The starting design is an 85-residue minibinder of three helices, set against a DUF2442 domain-containing protein from the FCB group of bacteria.

Target sequence: MDNGEIREALLRGYDKVRWLDEAKRLECHRPSILDIRFDESHMHVYLDDDRGISVPLRWYPRLYFGSPEDRADWELWCHESEDVYDVIAWETLDEHIRLESLLAGRASRESVTSIRRWLKGERLYEVYDE

Starting binder sequence: GISLEEAKKEVNKFEKKILKKAKEKFKKASEDQYDDIVDESFRIVMSYMNYLMKDYKKDPEYKEYKEKLKKETYASLKELRDEAR

Predicted complex (target, then binder):
């Protein structure tokens, strides 16, 4: 494929993306989470507006110290409005992360004391008053 | 064990307790701590539900209750946060 053919293929792709973006603006769309993937150091979150967000696992100690199996056992749900998946939850890790936090670049704000207790096997519902 | 209906009652009672404590925490916190209180309180409630209902993960009634609890707990915490502002 010569350079002219490559350029025309890219321009056709660009025109398609630009048209889709216009339709989204007309609907006052908020992004929804579609999928999550992990590598050895990062979580990668994919949105329905074609953006991706990568954050270090070490920002979320429950993910970082959790097993790969527990990290993979995530689910999505809607907090701020119906039909917009804006929260990731890990039932086995007792963790949830809001899309708003990911977009803001916020790491976990769980205290070091709370994480140490969890690593020792203590449960949140047993120690919440301490 | 505990029946699913008994577990629902216990989780609902626990949620009310945690919401009451969250309300007191909002009164004493600065605004930059509000989202932390929401997240902490939500995590505590979900942790208890997950513990009490661990044997019901595949039950459609559990799945329905879980979705309801998640939405209602988060909505209640947001309302308390907004009242504190």
């Amino acid at each position: 494929m010569d350079n002219g053919e490559i350029r025309e293929a890219l321009l056709r792709g660009y025109d398609k993306v630009r048209w889709l973006d216009e339709a989204k603006r007309l609907e006052c769309h908020r992004p929804s989470i579609l999928d999550i993937r992990f590598d050895e150091s990062h979580m990668h979150v994919y949105l329905d507006d074609d953006r991706g967000i990568s954050v270090p696992l070490r920002w979320y100690p429950r993910l970082y110290f959790g097993s790969p199996e527990d990290r993979a056992d995530w689910e999505l749900w809607c907090h701020e409005s119906e039909d917009v998946y804006d929260v990731i939850a890990w039932e086995t890790l007792d963790e949830h992360i809001r899309l708003e936090s990911l977009l803001a670049g916020r790491a976990s704000r769980e205290s070091v004391t709370s994480i140490r207790r969890w690593l020792k096997g203590e449960r949140l519902y047993e120690v919440y008053d301490e | 064990g505990i029946s699913l209906e008994e577990a629902k009652k216990e989780v609902n009672k626990f949620e009310k307790k945690i919401l009451k404590k969250a309300k007191e925490k909002f009164k004493k916190a600065s605004e930059d701590q509000y989202d932390d209180i929401v997240d902490e309180s939500f995590r505590i409630v979900m942790s208890y539900m997950n513990y009490l209902m661990k044997d019901y993960k595949k039950d459609p009634e559990y799945k329905e209750y879980k979705e309801k609890l998640k939405k209602e707990t988060y909505a209640s915490l947001k309302e308390l946060r907004d009242e504190a502002r």

Helix 2 supplies most of the interface, running from the target's R109 past H96 and D94 to Y125. Helix 1 rests against the target's Y125, Y128 and D129, while helix 3 meets its W77, H79 and nearby glutamates. All structures and binding outcomes described here are computational predictions, not measurements. Each trial alters the working design, the best binder so far.

## Trial 1: N50→R

With N50→R in helix 2, the modelled interface deteriorates. The binder's asparagine lies against target E91, and arginine keeps that contact while adding a salt bridge to target D94. Elsewhere, binder D35 gains a bridge to target R106, but binder K57 loses its bridge to E91. These exchanges do not clearly explain the decline, and the change is dropped.

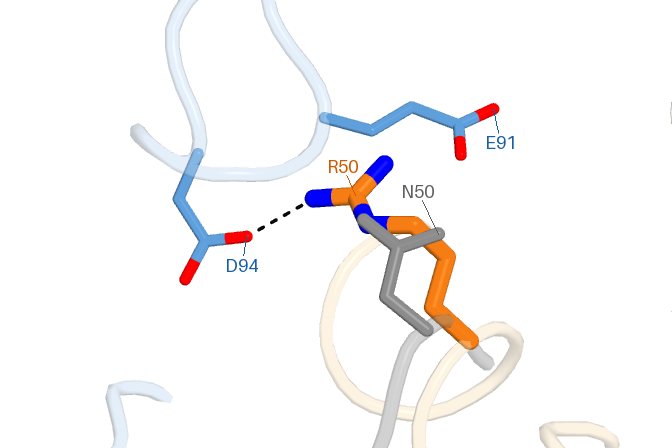
N50→R beside target E91 and D94, with the old side chain in gray, the new one in orange and target residues in blue. Each close-up shows one of several predicted models, with close polar atoms joined by dashes; only those that persist from model to model count as bonds in the text.

## Trial 2: R43→V

R43→V, also in helix 2, makes the modelled interface deteriorate. Although close to the like-charged target R62, the arginine forms a salt bridge with target E95, hydrogen-bonds to the backbone of D94 and touches L124. Valine contacts only target H96, probably lacking the length and charge this acidic site favors. R43 stays.

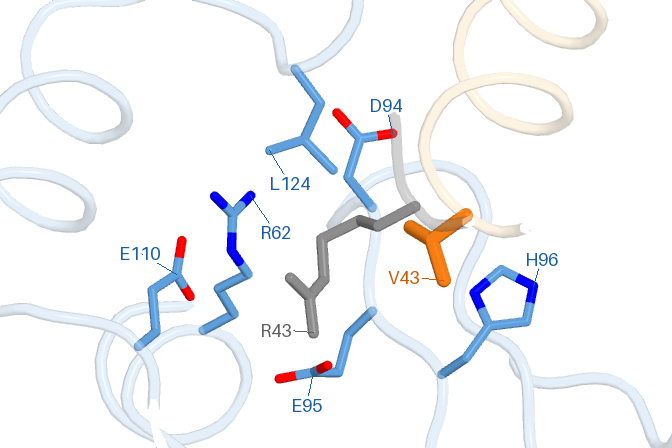
R43→V among target R62, D94, E95, H96 and L124.

## Trial 3: K17→E

When helix 1 receives K17→E, the modelled interface deteriorates sharply. Lysine hydrogen-bonds to target Y128, whereas the glutamate variant cannot be placed on the target with confidence. Repulsion from the nearby target D129 and E130 is a plausible cause, though there is no reliable structure to confirm it. Lysine is kept.

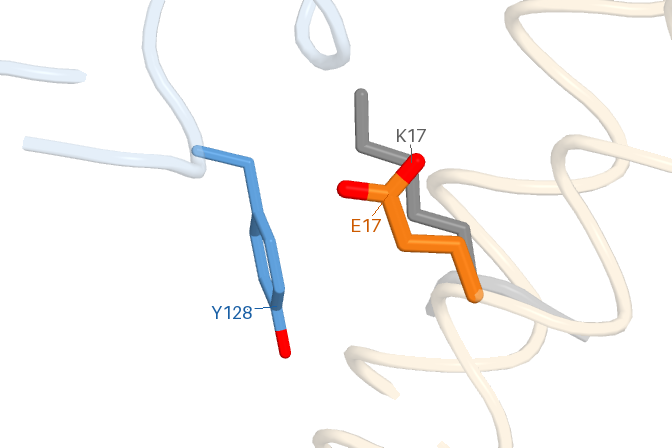
K17→E near target Y128.

## Trial 4: D32→Y and Y48→Q

Together, D32→Y and Y48→Q in helix 2 leave the modelled interface essentially unchanged. The aspartate only grazes target R109, and its replacement finds no consistent partner. Glutamine at 48 lies against target Y125 as the tyrosine does, suggesting that a ring is not essential there. Neither change is adopted.

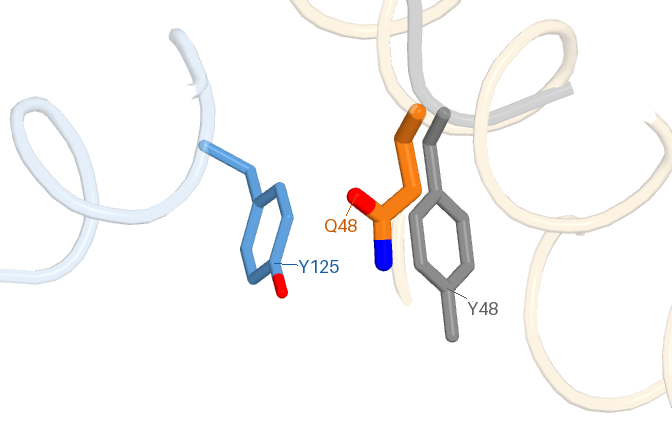
Y48→Q beside target Y125.

## Trial 5: D35→N and D36→E

The modelled interface deteriorates under D35→N and D36→E in helix 2. Asparagine replaces a like-charge encounter with target E100 by a hydrogen bond, and glutamate preserves the bridge from position 36 to target R109. However, binder F14 and K17 lose contact with target Y128. Removing a negative charge near target R98 and R106 may also be costly, but the two changes cannot be separated. Both are discarded.

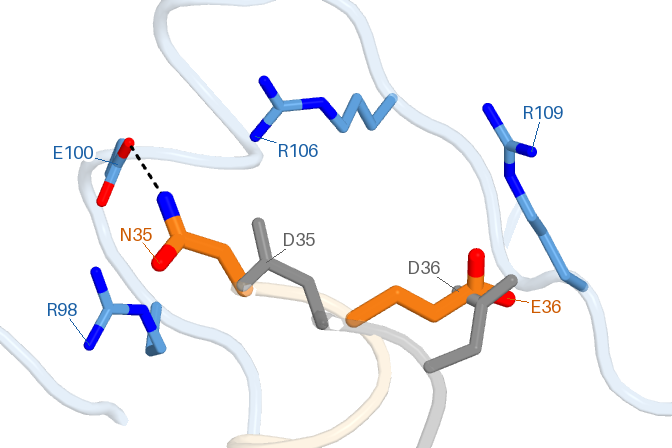
D35→N and D36→E with target R98, E100, R106 and R109.

## Trial 6: M49→R and N50→K

With M49→R and N50→K in helix 2, the modelled interface improves. Methionine has no consistent target partner, but arginine forms a salt bridge with target E91. Lysine keeps the asparagine's contact with E91, adds a hydrogen bond to its backbone and bridges to target D94. Matching these acids with positive charges seems to outweigh losing the bridge from binder K57 to E91. Neither change can be credited alone, and both enter the working design.

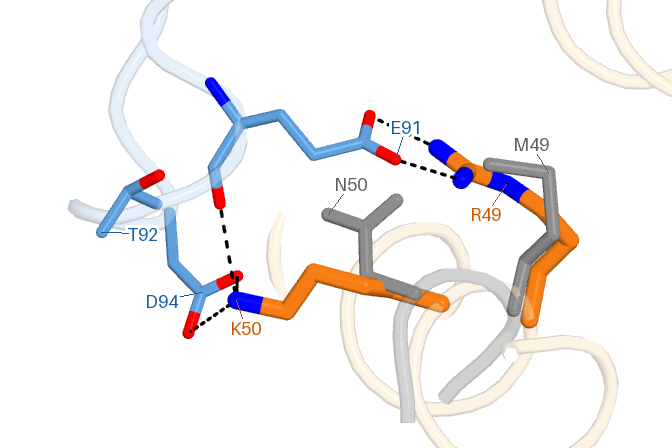
M49→R and N50→K facing target E91, T92 and D94.

## Trial 7: D32→N and F42→N

Pairing D32→N with F42→N in helix 2 causes the modelled interface to deteriorate. Position 32 goes from brushing target R109 to making a backbone hydrogen bond with it. Phenylalanine at 42 sits against target W77 and H96, whereas asparagine hydrogen-bonds to H96 and loses W77. That missing aromatic contact is the likelier cause, although it is not tested alone. The pair is set aside.

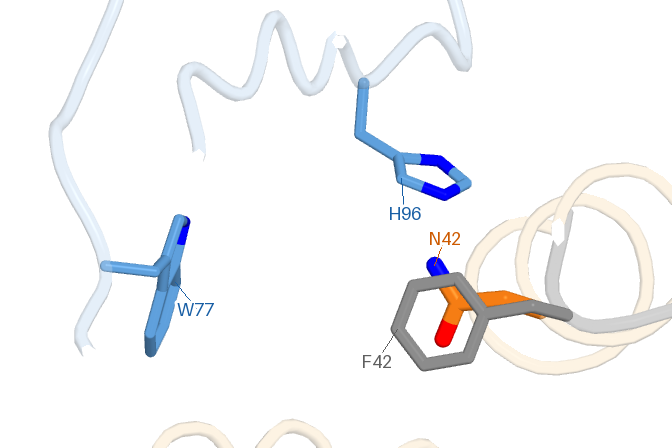
F42→N next to target W77 and H96.

## Trial 8: E5→K

After E5→K in helix 1, the modelled interface is about the same. Neither side chain makes lasting contact with the target, which probably explains why reversing the charge matters so little. E5 remains.

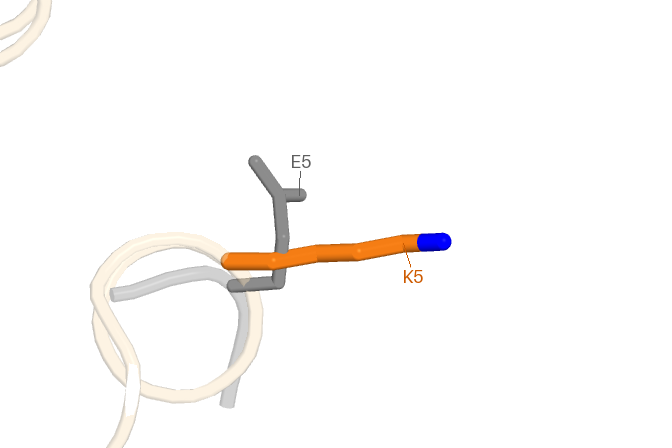
E5→K, with no target residue close enough to be drawn.

## Trial 9: D32→E

D32→E in helix 2 makes no appreciable difference to the modelled interface. A marginal contact with target R109 becomes a backbone hydrogen bond, which does not call for a particular side chain. The working design keeps D32.

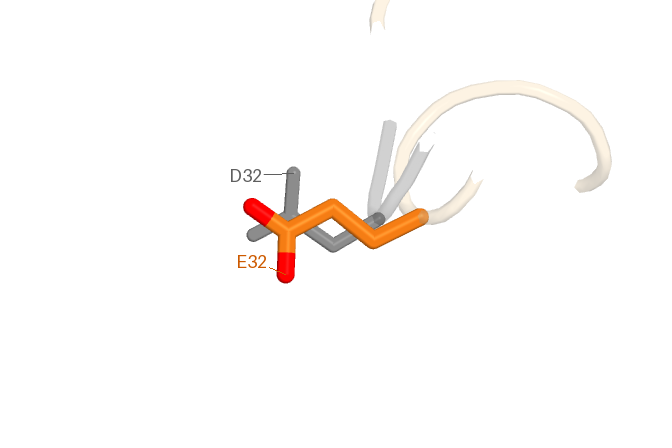
D32→E, with no target residue near enough to appear.

## Trial 10: F42→L and R43→N

The helix 2 changes F42→L and R43→N make the modelled interface deteriorate. Leucine retains the phenylalanine's contact with target W77 but not with H96. Asparagine touches target H96 and L124, yet gives up the arginine's backbone hydrogen bond to D94 and its bridges to E95 and E110. This echoes trial 2 and again suggests that arginine matters, though leucine may share the blame. Neither is retained.

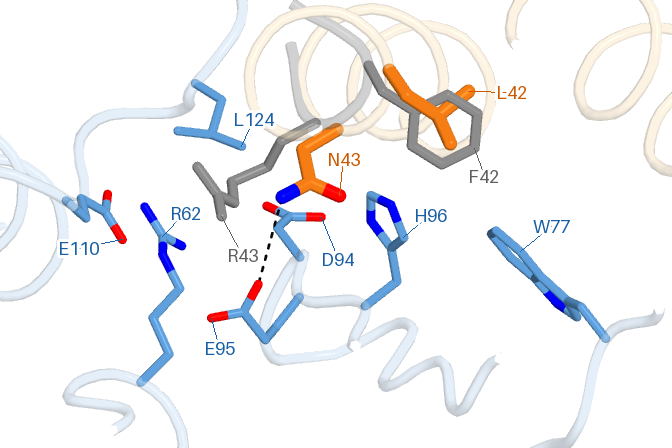
F42→L and R43→N among target W77, D94, E95, H96, E110 and L124.

## Trial 11: D35→E

With D35→E in helix 2, the modelled interface improves markedly. The aspartate bridges to target R106, while glutamate, one carbon longer, lies along R106 and bridges to target R98. Binder D39 picks up a bridge to R106, and binder M46 gains contact with target W77. The extra reach appears to let the binder's acids engage this basic patch more fully, even with target E100 still close. E35 joins the working design.

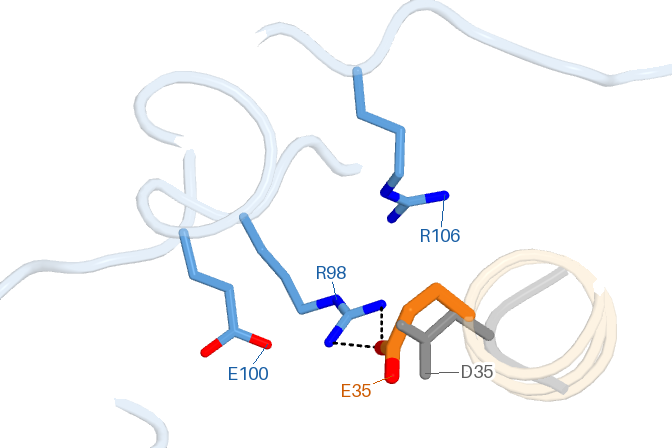
D35→E with target R98, E100 and R106.

## Trial 12: K50→R

Under K50→R in helix 2, the modelled interface deteriorates. Arginine reproduces the lysine's contacts with target E91 and D94, so these do not explain the result. Binder K25 loses contact with target Y128, and binder M46 with target H96, perhaps because the bulkier group shifts the fit. Arginine here also fares poorly in trial 1, and K50 stays.

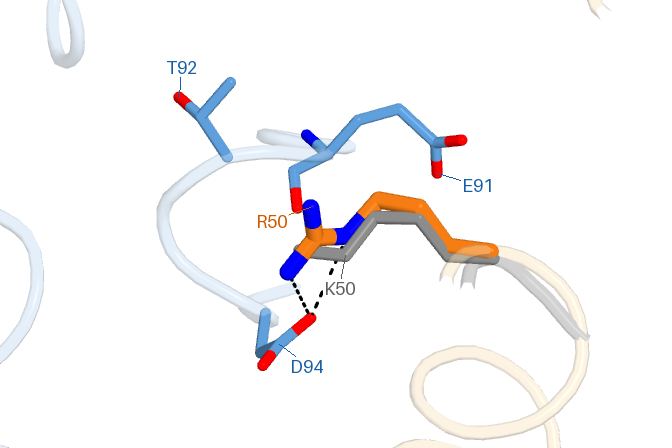
K50→R beside target E91, T92 and D94.

## Trial 13: Y51→H

The modelled interface holds steady with Y51→H in helix 2. Both rings rest against target Y125, and histidine adds a hydrogen bond to it without evident benefit. Either ring seems adequate, and Y51 is kept.

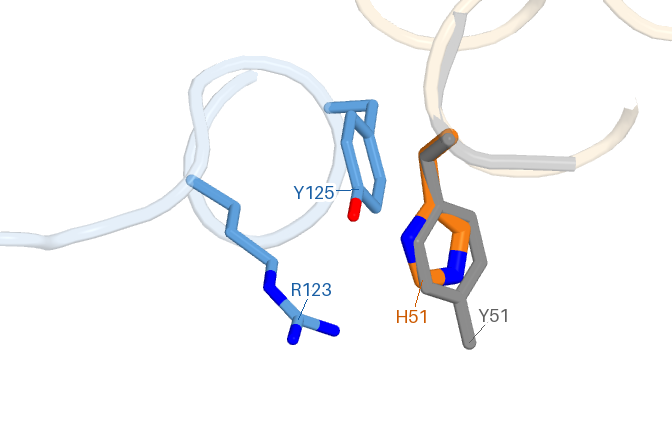
Y51→H near target R123 and Y125.

## Trial 14: V38→L

V38→L in helix 2 leaves the modelled interface much as it is. Both side chains only skim target R98, so the larger one apparently adds little. Nearby contacts are traded, with binder D39 gaining target H96 and binder M46 losing it. The change is not carried forward.

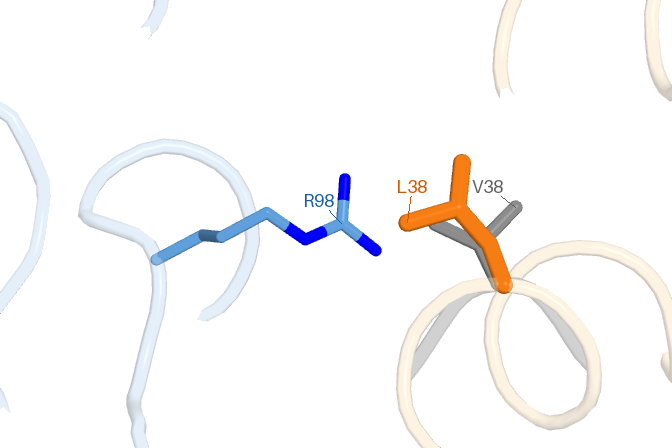
V38→L near target R98.

## Trial 15: K70→V

When helix 3 receives K70→V, the modelled interface improves. Both residues lie against target W77, but a compact, nonpolar valine may suit the indole ring better than a flexible, charged lysine. Binder K71 gains contact with target H79. On helix 1, F14 and K17 engage target Y128 as K25 lets go of it, and K17 loses a bridge to target D129. V70 is adopted.

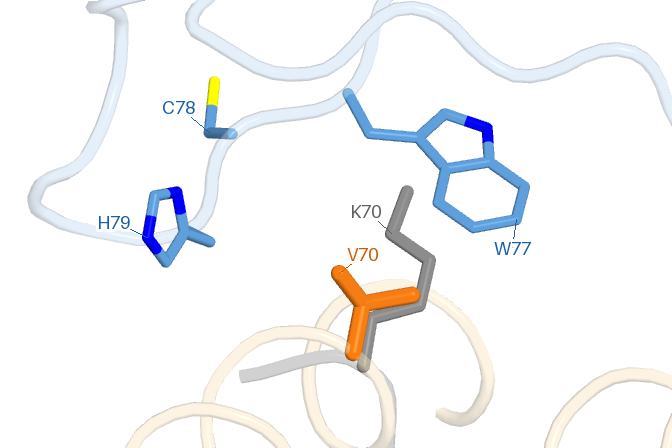
K70→V with target W77, C78 and H79.

## Trial 16: K17→V

With K17→V in helix 1, the modelled interface is effectively unchanged. The hydrogen bond to target Y128 disappears, and valine makes no regular target contact. That bond thus looks dispensable, which suggests that the sharp decline in trial 3 comes from introducing a negative charge. K17 is retained.

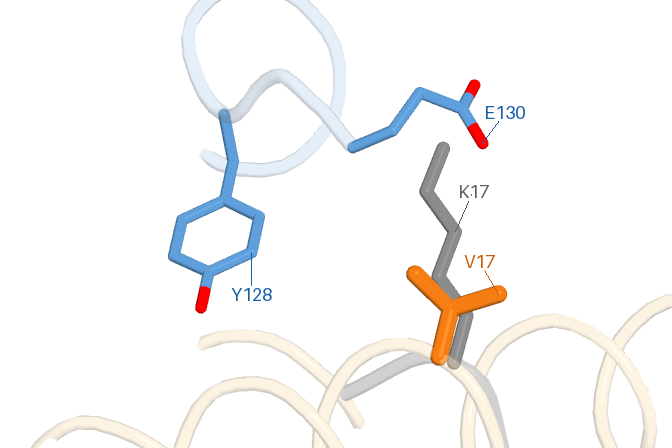
K17→V near target Y128 and E130.

## The resulting design

The best design overall is that of trial 15, carrying D35→E, M49→R, N50→K and K70→V. Its modelled interface is much improved over the start and is predicted with confidence.

Final binder sequence: GISLEEAKKEVNKFEKKILKKAKEKFKKASEDQYEDIVDESFRIVMSYRKYLMKDYKKDPEYKEYKEKLVKETYASLKELRDEAR

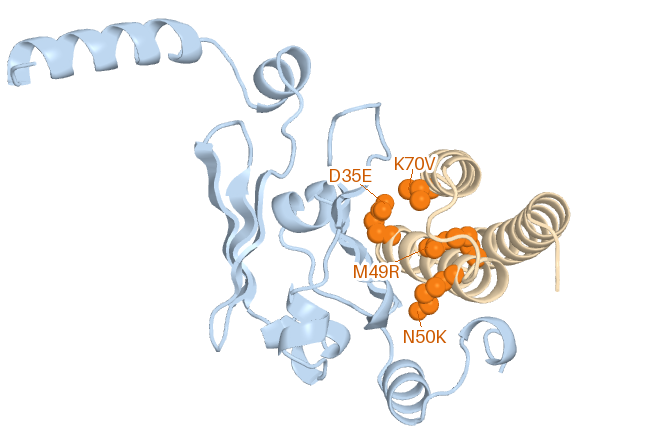
The whole final complex, with the target in pale blue, the binder in pale orange and side chains that differ from the start as orange spheres.

## What the target wants from a binder

The predictions favor a helix 2 whose charges complement the target along its length. Binder E35, D36 and D39 meet the target's basic R98, R106 and R109, with glutamate at 35 giving the largest predicted gain from a single change. Further along, binder R43 serves target D94, E95 and E110, while R49 and K50 together engage target E91 and D94.

Around target W77, the models favor nonpolar side chains, namely binder F42, M46 and V70. Binder F14, I18, I44, Y48 and Y51 cover target Y125 and Y128, though 48 and 51 appear to accept some polar replacements. Positions 5, 32 and 38 seem to offer little leverage.

The predictions argue against glutamate at binder position 17, a short neutral residue at 43 and arginine at 50. Less certainly, since these changes come only in pairs, they also discourage losing the ring at 42 or the charge at 35. An added hydrogen bond or salt bridge does not by itself guarantee a better modelled interface.